# Editing a nanobody against a Bacillaceae cupin protein

The target was the (S)-ureidoglycine aminohydrolase cupin domain-containing protein from Bacillaceae.

Target sequence: MKGFIIKQMSWEKAKSLGIDTWEVWDSGPSVTEGEFPEQETCYFLEGELLVTVGDTVHLIQPNMLVSFPKGLPCKWEIPHYVKKAYKNNFEWE

Starting nanobody (numbered sequentially, not by an antibody scheme): QVQLQESGGGLVQPGGSLRLSCAASGRTFGSNDMGWFRQAPGKGREFVASINWSGGITDYTDSVKGRFTISRDNAKNTMYLQMNNLKPEDTATYYCARLFPGTRSRRPEYYAHWGQGTQVTVSS

Modelled complex:
């Protein structure tokens, strides 16, 4: 997995990739800037996330699969709540 | 930016207890996961404990499990480490740190915004 990628994916397709076995993470409201020290693939289950990469703000919603490349500066804004499954260094396709 | 300040360290006899605090200021403490690390002279930073945003999920390194308890009070922007039955090998500078959102990890590379440390010395 090479860059920042957002893909719509049904839960049934996500389960076929084994995402139902991944570690789960959640959070309430926060605003954080930083970067992942390793690539991370996230499948969003609940709530909403605003991710800013460069000058572009991306709305992340349930049933989206998102790749965060290693070292990409980004801002995470969680307005209310977000829940996701995640796995580091996971290639798909 | 978030600034973190540890307090509550000191000198204590083996078997004693200390409670460390980590207070956040500046931007909100928010709902970030948090952790405690420690560093003895000549060694790298060692994971001690972590706690998720709500306090419902905790993790401890094996050598402190059953003796240390991590907790947080989000209304006060403060995290705590209750250290019981202290041993000489617990002697170290203790640091709190804020995890970048989106993962849980024991690896210090996943933690941003570190405090300046508080010294804990366990000595006869």
């Amino acid at each position: 997995m090479k860059g920042f990628i957002i893909k719509q994916m049904s839960w049934e397709k996500a389960k076929s990739l084994g995402i139902d076995t991944w570690e789960v993470w959640d959070s309430g409201p926060s605003v954080t800037e930083g970067e992942f020290p390793e690539q991370e693939t996230c499948y969003f289950l609940e709530g909403e996330l605003l991710v800013t990469v460069g000058d572009t703000v991306h709305l992340i919603q349930p049933n989206m699969l998102v790749s965060f490349p290693k070292g990409l500066p980004c801002k995470w804004e969680i307005p209310h709540y977000v829940k996701k499954a995640y796995k580091n260094n996971f290639e798909w396709e | 930016q978030v600034q973190l300040q540890e307090s509550g360290g000191g000198l204590v006899q083996p078997g004693g207890s200390l409670r460390l605090s980590c207070a956040a200021s500046g931007r909100t403490f928010g709902s970030n996961d948090m952790g405690w690390f420690r560093q003895a002279p000549g060694k790298g930073r060692e994971f001690v404990a972590s706690i998720n945003w709500s306090g419902g999920i905790t993790d401890y390194t094996d050598s402190v499990k059953g003796r240390f308890t991590i907790s947080r009070d989000n209304a006060k922007n403060t995290m705590y480490l209750q250290m019981n039955n202290l041993k000489p090998e617990d002697t170290a500078t203790y640091y709190c740190a804020r995890l970048f959102p989106g993962t849980r990890s024991r690896r210090p590379e996943y933690y941003a915004h570190w405090g300046q440390g508080t010294q804990v010395t366990v000595s006869s």

None of these binders was made or tested; all structures and binding effects are computed predictions.

## Variant 1

With F to Y at position 100 and Y to E at position 110, both in CDR3, predicted binding appeared greatly diminished. The binder's F100 had lain along target residues T32 to F36, and its Y110 against P37 and E38. No reliable pose emerged, but a glutamate could plausibly have been repelled by the target's E38.

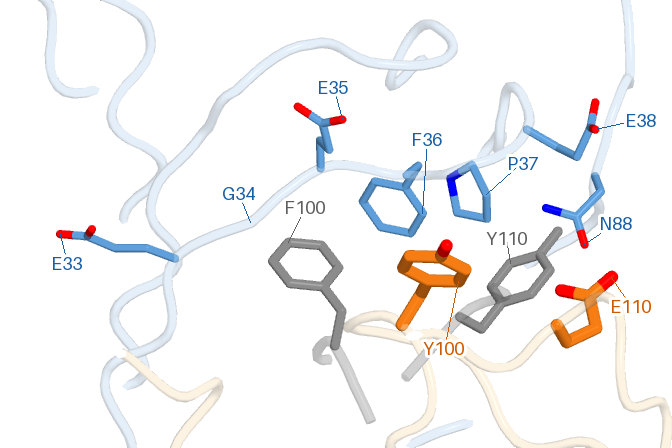
Edits at positions 100 and 110 near target E33 to E38, with old side chains gray, new ones orange and target residues blue. Throughout, dashed lines are the polar contacts of just the one model drawn; the description keeps to bonds found in a majority of the models.

## Variant 2

For G to L at position 102 with T to L at position 103, affinity was estimated to be far below the parent sequence's. In CDR3, G102 had hydrogen-bonded through its backbone to target K84, and T103 had rested on target Y86. The variant could not be placed confidently; the leucines may have been too bulky.

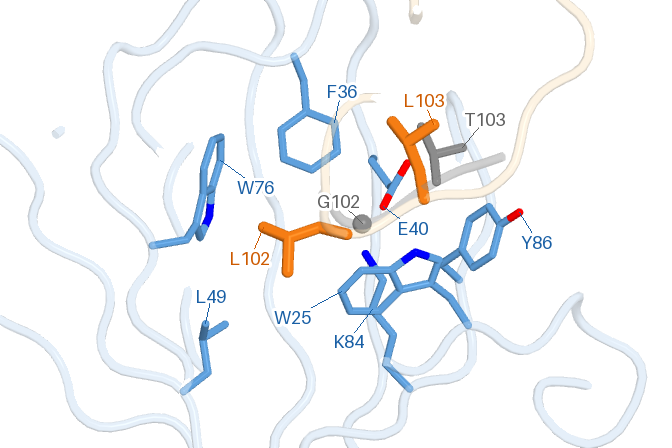
Leucines at positions 102 and 103, with target W25, E40, K84 and Y86.

## Variant 3

S to N at position 31 with F to Y at position 100 was expected to improve binding, and both were carried forward. In CDR1, S31 had contacted target S27, G28 and P29, whereas N31 made only a backbone-to-backbone hydrogen bond with P29. Y100 kept the phenylalanine's packing and added a hydrogen bond to the target's G34 backbone. Neither edit could be credited alone, but tolerance of tyrosine here cast suspicion on E110 in variant 1.

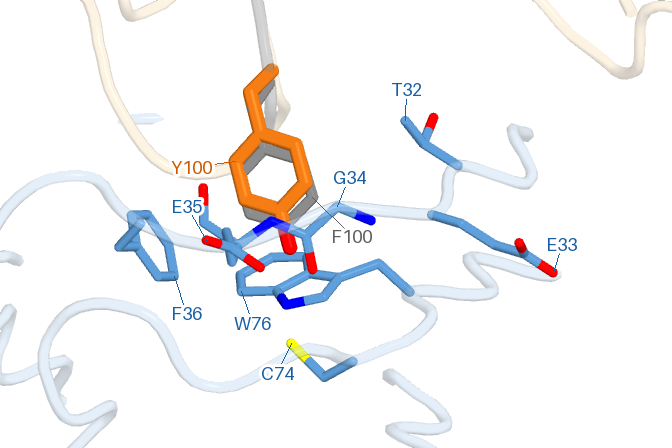
F to Y at position 100, beside target T32 to F36.

## Variant 4

In the presence of N to T at position 31 and Y to S at position 100, modelled binding appeared much weaker. T31 lost the bond to target P29, and S100 merely grazed target E35. Serine was probably too small to cover the ring's surface, though either edit could have contributed.

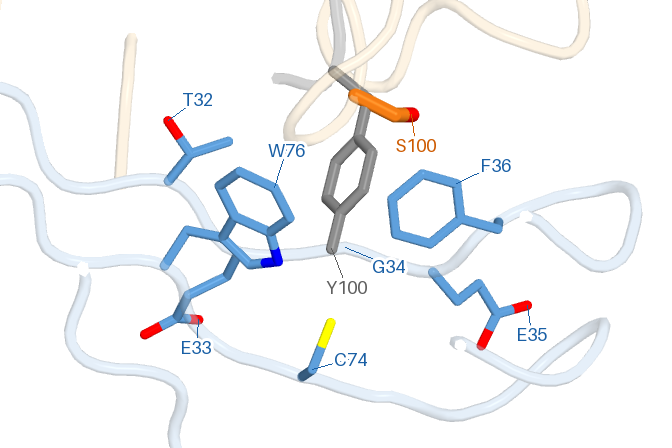
Y to S at position 100, beside target T32 to F36.

## Variant 5

Affinity was estimated to be higher with Y to F at position 100 and R to Y at position 104, and this became the parent sequence. The restored F100 gave up the bond to target G34 but also reached C74 and W76. In CDR3, Y104 lost arginine's hydrogen bond to the target's V24 backbone, while keeping the packing on W25 and the backbone bond to Y86. Aromatic packing may have outweighed the lost bonds, though the edits were not separated.

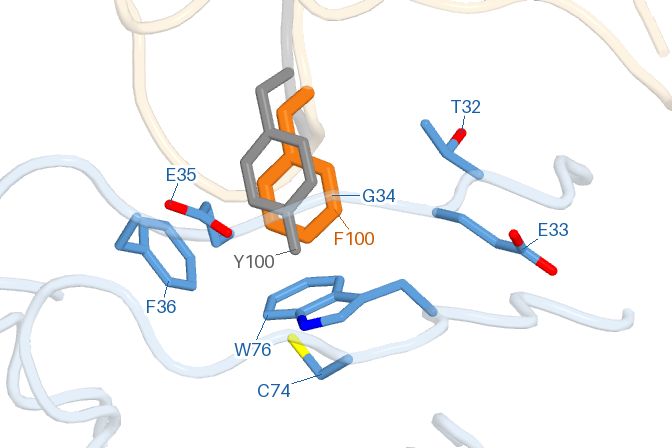
Y to F at position 100, with target T32 to F36, C74 and W76.

## Variant 6

F to P at position 29 with P to E at position 101 was expected to weaken binding. CDR1's F29 had packed against target V31 and shared a backbone hydrogen bond with it; proline, which lacks a backbone NH, held no lasting contact. CDR3's E101 kept the packing on target W25, T32 and W76 and added hydrogen bonds to S30 and T32. The lost CDR1 contact or a partly buried charge could have been responsible.

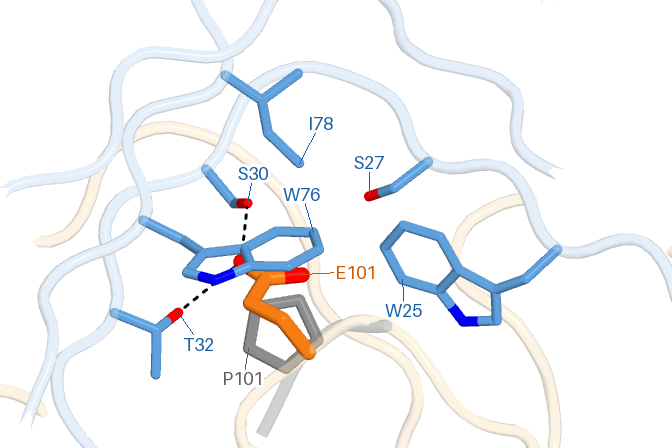
P to E at position 101, among target W25, S30, T32 and W76.

## Variant 7

With Y to H at position 104 and E to M at position 109, predicted binding appeared sharply reduced. H104 retained tyrosine's contacts with target W25 and Y86, and M109 in CDR3 lay against target P37 as glutamate had. The binder even gained hydrogen bonds elsewhere, so the contacts did not explain the drop.

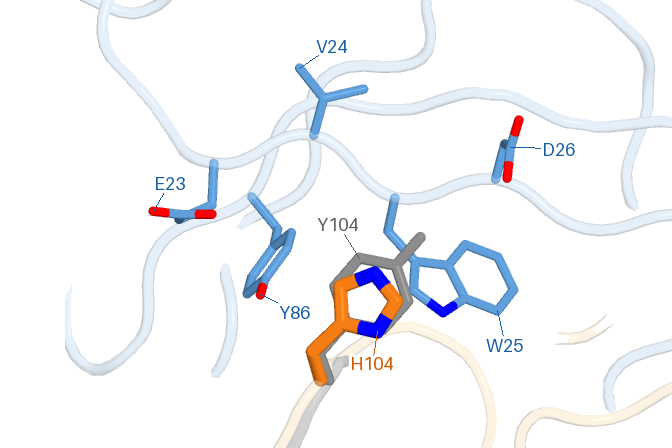
Y to H at position 104, near target W25 and Y86.

## Variant 8

For Y to L at position 104 with R to K at position 107, estimated affinity fell far below the parent sequence's. K107 in CDR3 preserved the salt bridge to target E38. L104, however, only brushed target W25 and lost the backbone bond to Y86, making it the likelier cause.

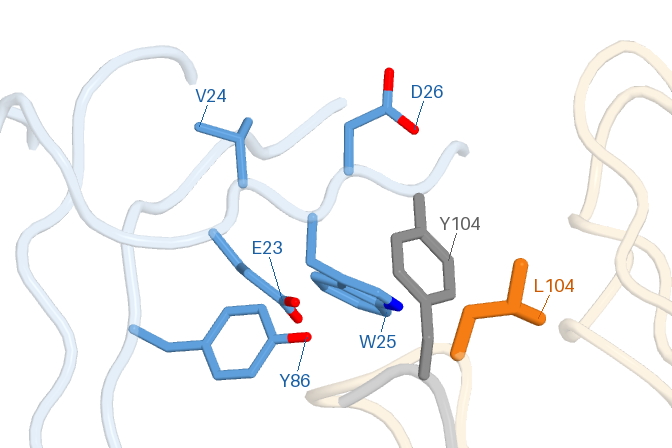
Y to L at position 104, near target W25 and Y86.

## Variant 9

N to G at position 31 was expected to reduce affinity. Glycine kept the backbone bond to target P29 and added one to S27, but the binder's F29 stopped packing against target V31. A more flexible CDR1 may have held that neighbor less well.

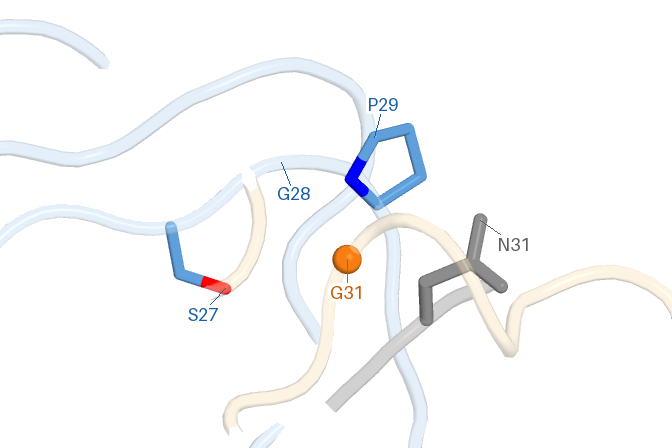
N to G at position 31, beside target S27, G28 and P29.

## Variant 10

In the presence of Y to L at position 104 alone, modelled binding appeared greatly diminished. Leucine scarcely reached target W25 or Y86, so this edit was enough for a large loss without K107. A short, branched side chain probably could not lie along the tryptophan as tyrosine, or the earlier arginine, had.

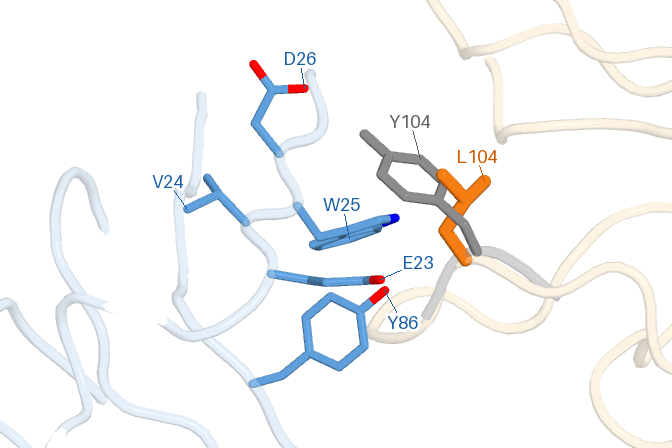
Leucine replacing tyrosine at position 104, with target E23 to D26 and Y86.

## Variant 11

Affinity with N to R at position 32 and P to Y at position 101 was estimated to be much lower. CDR1's N32 had hydrogen-bonded to target T32, and P101 had nestled against target W25, T32 and W76. No trustworthy pose was found; the larger side chains may have crowded this shared patch.

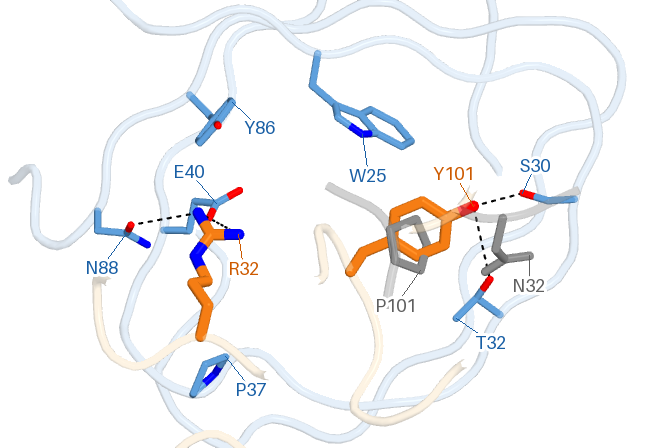
Edits at positions 32 and 101, with target W25, S30 and T32.

## Variant 12

E to D at position 109 was expected to improve binding, and it joined the parent sequence. Both residues packed against target P37, so the contacts offered no explanation. Aspartate keeps the charge on a shorter side chain, which perhaps suited the loop better.

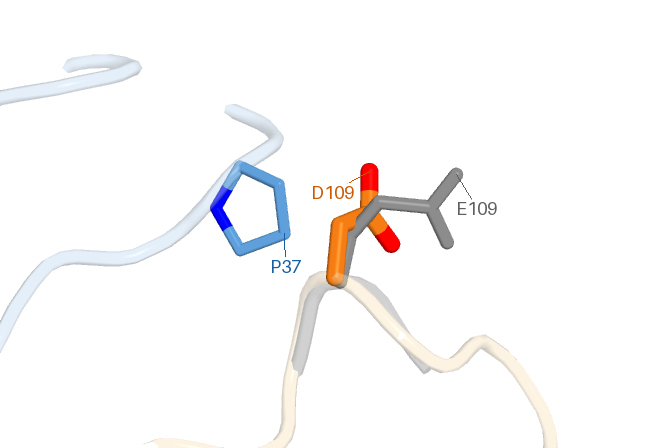
E to D at position 109, beside target P37.

## Variant 13

With G to T at position 102 and D to K at position 109, predicted binding appeared far weaker. T102 kept the backbone bond to target K84, added another hydrogen bond to it and packed against W25 and W76. K109 traded target P37 for a salt bridge with E38. Meanwhile, the binder's F100 lost target C74 and W76, and N31 lost its bond to P29, suggesting that the new contacts displaced more useful ones.

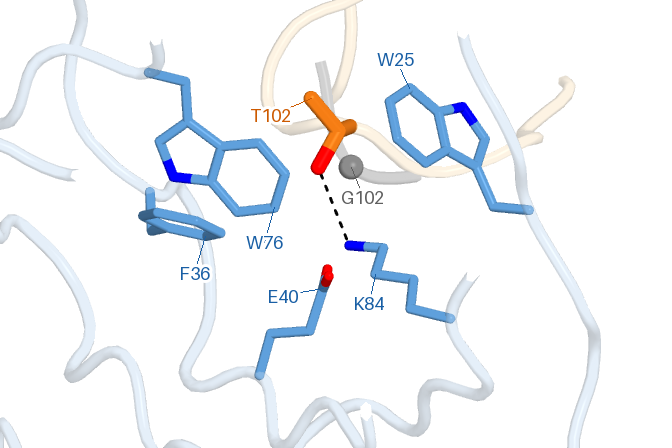
G to T at position 102, among target W25, W76 and K84.

## Variant 14

For N to A at position 52, estimated affinity was far lower than the parent sequence's. This CDR2 asparagine had only skimmed target D26, and alanine made no sustained contact. So faint a contact hardly explained the loss; N52 may instead have supported the loop carrying W53.

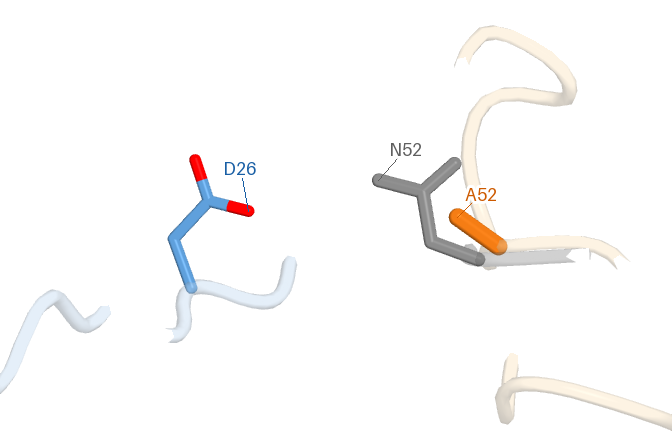
N to A at position 52, near target D26.

## Variant 15

N to Q at position 31 with G to D at position 102 was expected to weaken binding greatly. Q31 kept the backbone bond to target P29. D102 lost the bond to target K84 and sat loosely near W25 and E40, whose like charge may have repelled it. The binder's N32 also lost target T32, and P101 slipped off W25 and T32.

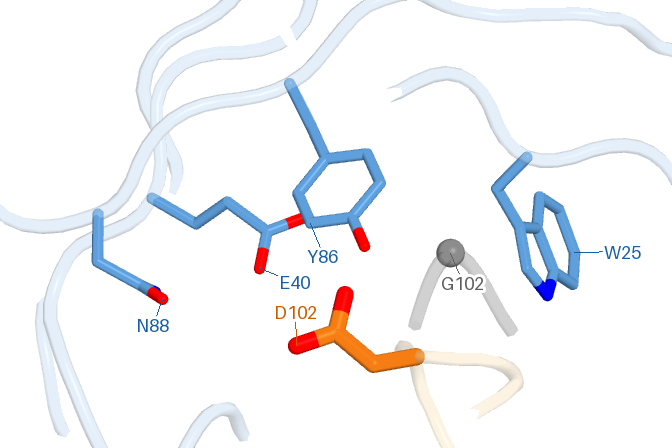
G to D at position 102 near target W25 and E40, with the old binder overlaid on the new pose.

## Variant 16

In the presence of W to N at position 53 and F to Q at position 100, modelled binding appeared severely diminished. CDR2's W53 had hydrogen-bonded to target D26 and covered S27, G28 and Y81, while F100 had spanned target T32 to F36, C74 and W76. The pose became uncertain, plausibly because smaller amides could not replace those aromatic surfaces.

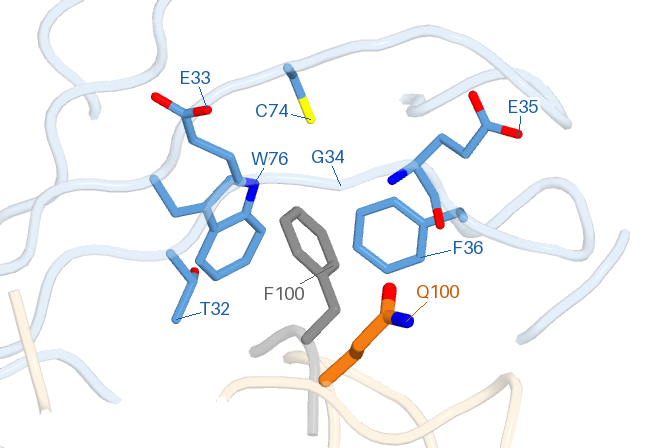
F to Q at position 100, with target T32 to F36, C74 and W76.

## What this target wants

The best design was variant 12, carrying S to N at position 31, R to Y at position 104 and E to D at position 109. It had a confidently modelled interface and was predicted to bind far better than the start.

Final nanobody: QVQLQESGGGLVQPGGSLRLSCAASGRTFGNNDMGWFRQAPGKGREFVASINWSGGITDYTDSVKGRFTISRDNAKNTMYLQMNNLKPEDTATYYCARLFPGTYSRRPDYYAHWGQGTQVTVSS

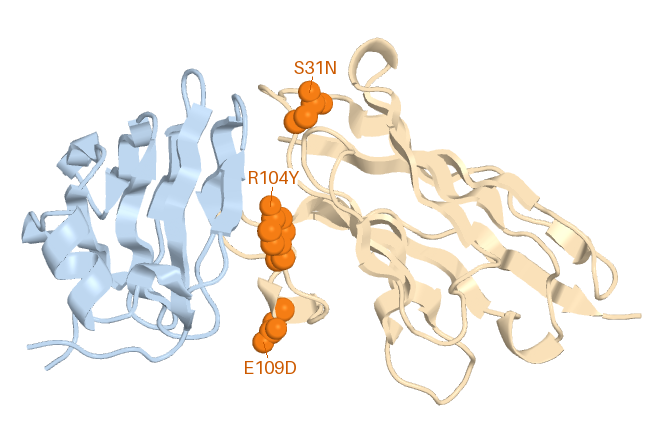
The final complex, with the target pale blue, the binder pale orange and side chains differing from the start as orange spheres.

The predictions favored a CDR3 with an aromatic ring at position 100 along target T32 to F36, compact P101 and G102 near target W76 and K84, and tyrosine at 104 against target W25. They also favored keeping T103 by target E40 and Y86, R107 paired with E38, and D109 and Y110 against P37. Outside CDR3, they favored F29, N31 and N32 along target P29 to T32, with N52 and W53 near target D26.

Single edits argued against leucine at binder position 104, glycine at 31 and alanine at 52. Paired edits argued, less directly, against small or polar replacements for the rings at 53, 100 and 110, and against added bulk or charge at 101 and 102. Extra hydrogen bonds or salt bridges often failed to improve predicted binding, particularly when existing packing was lost.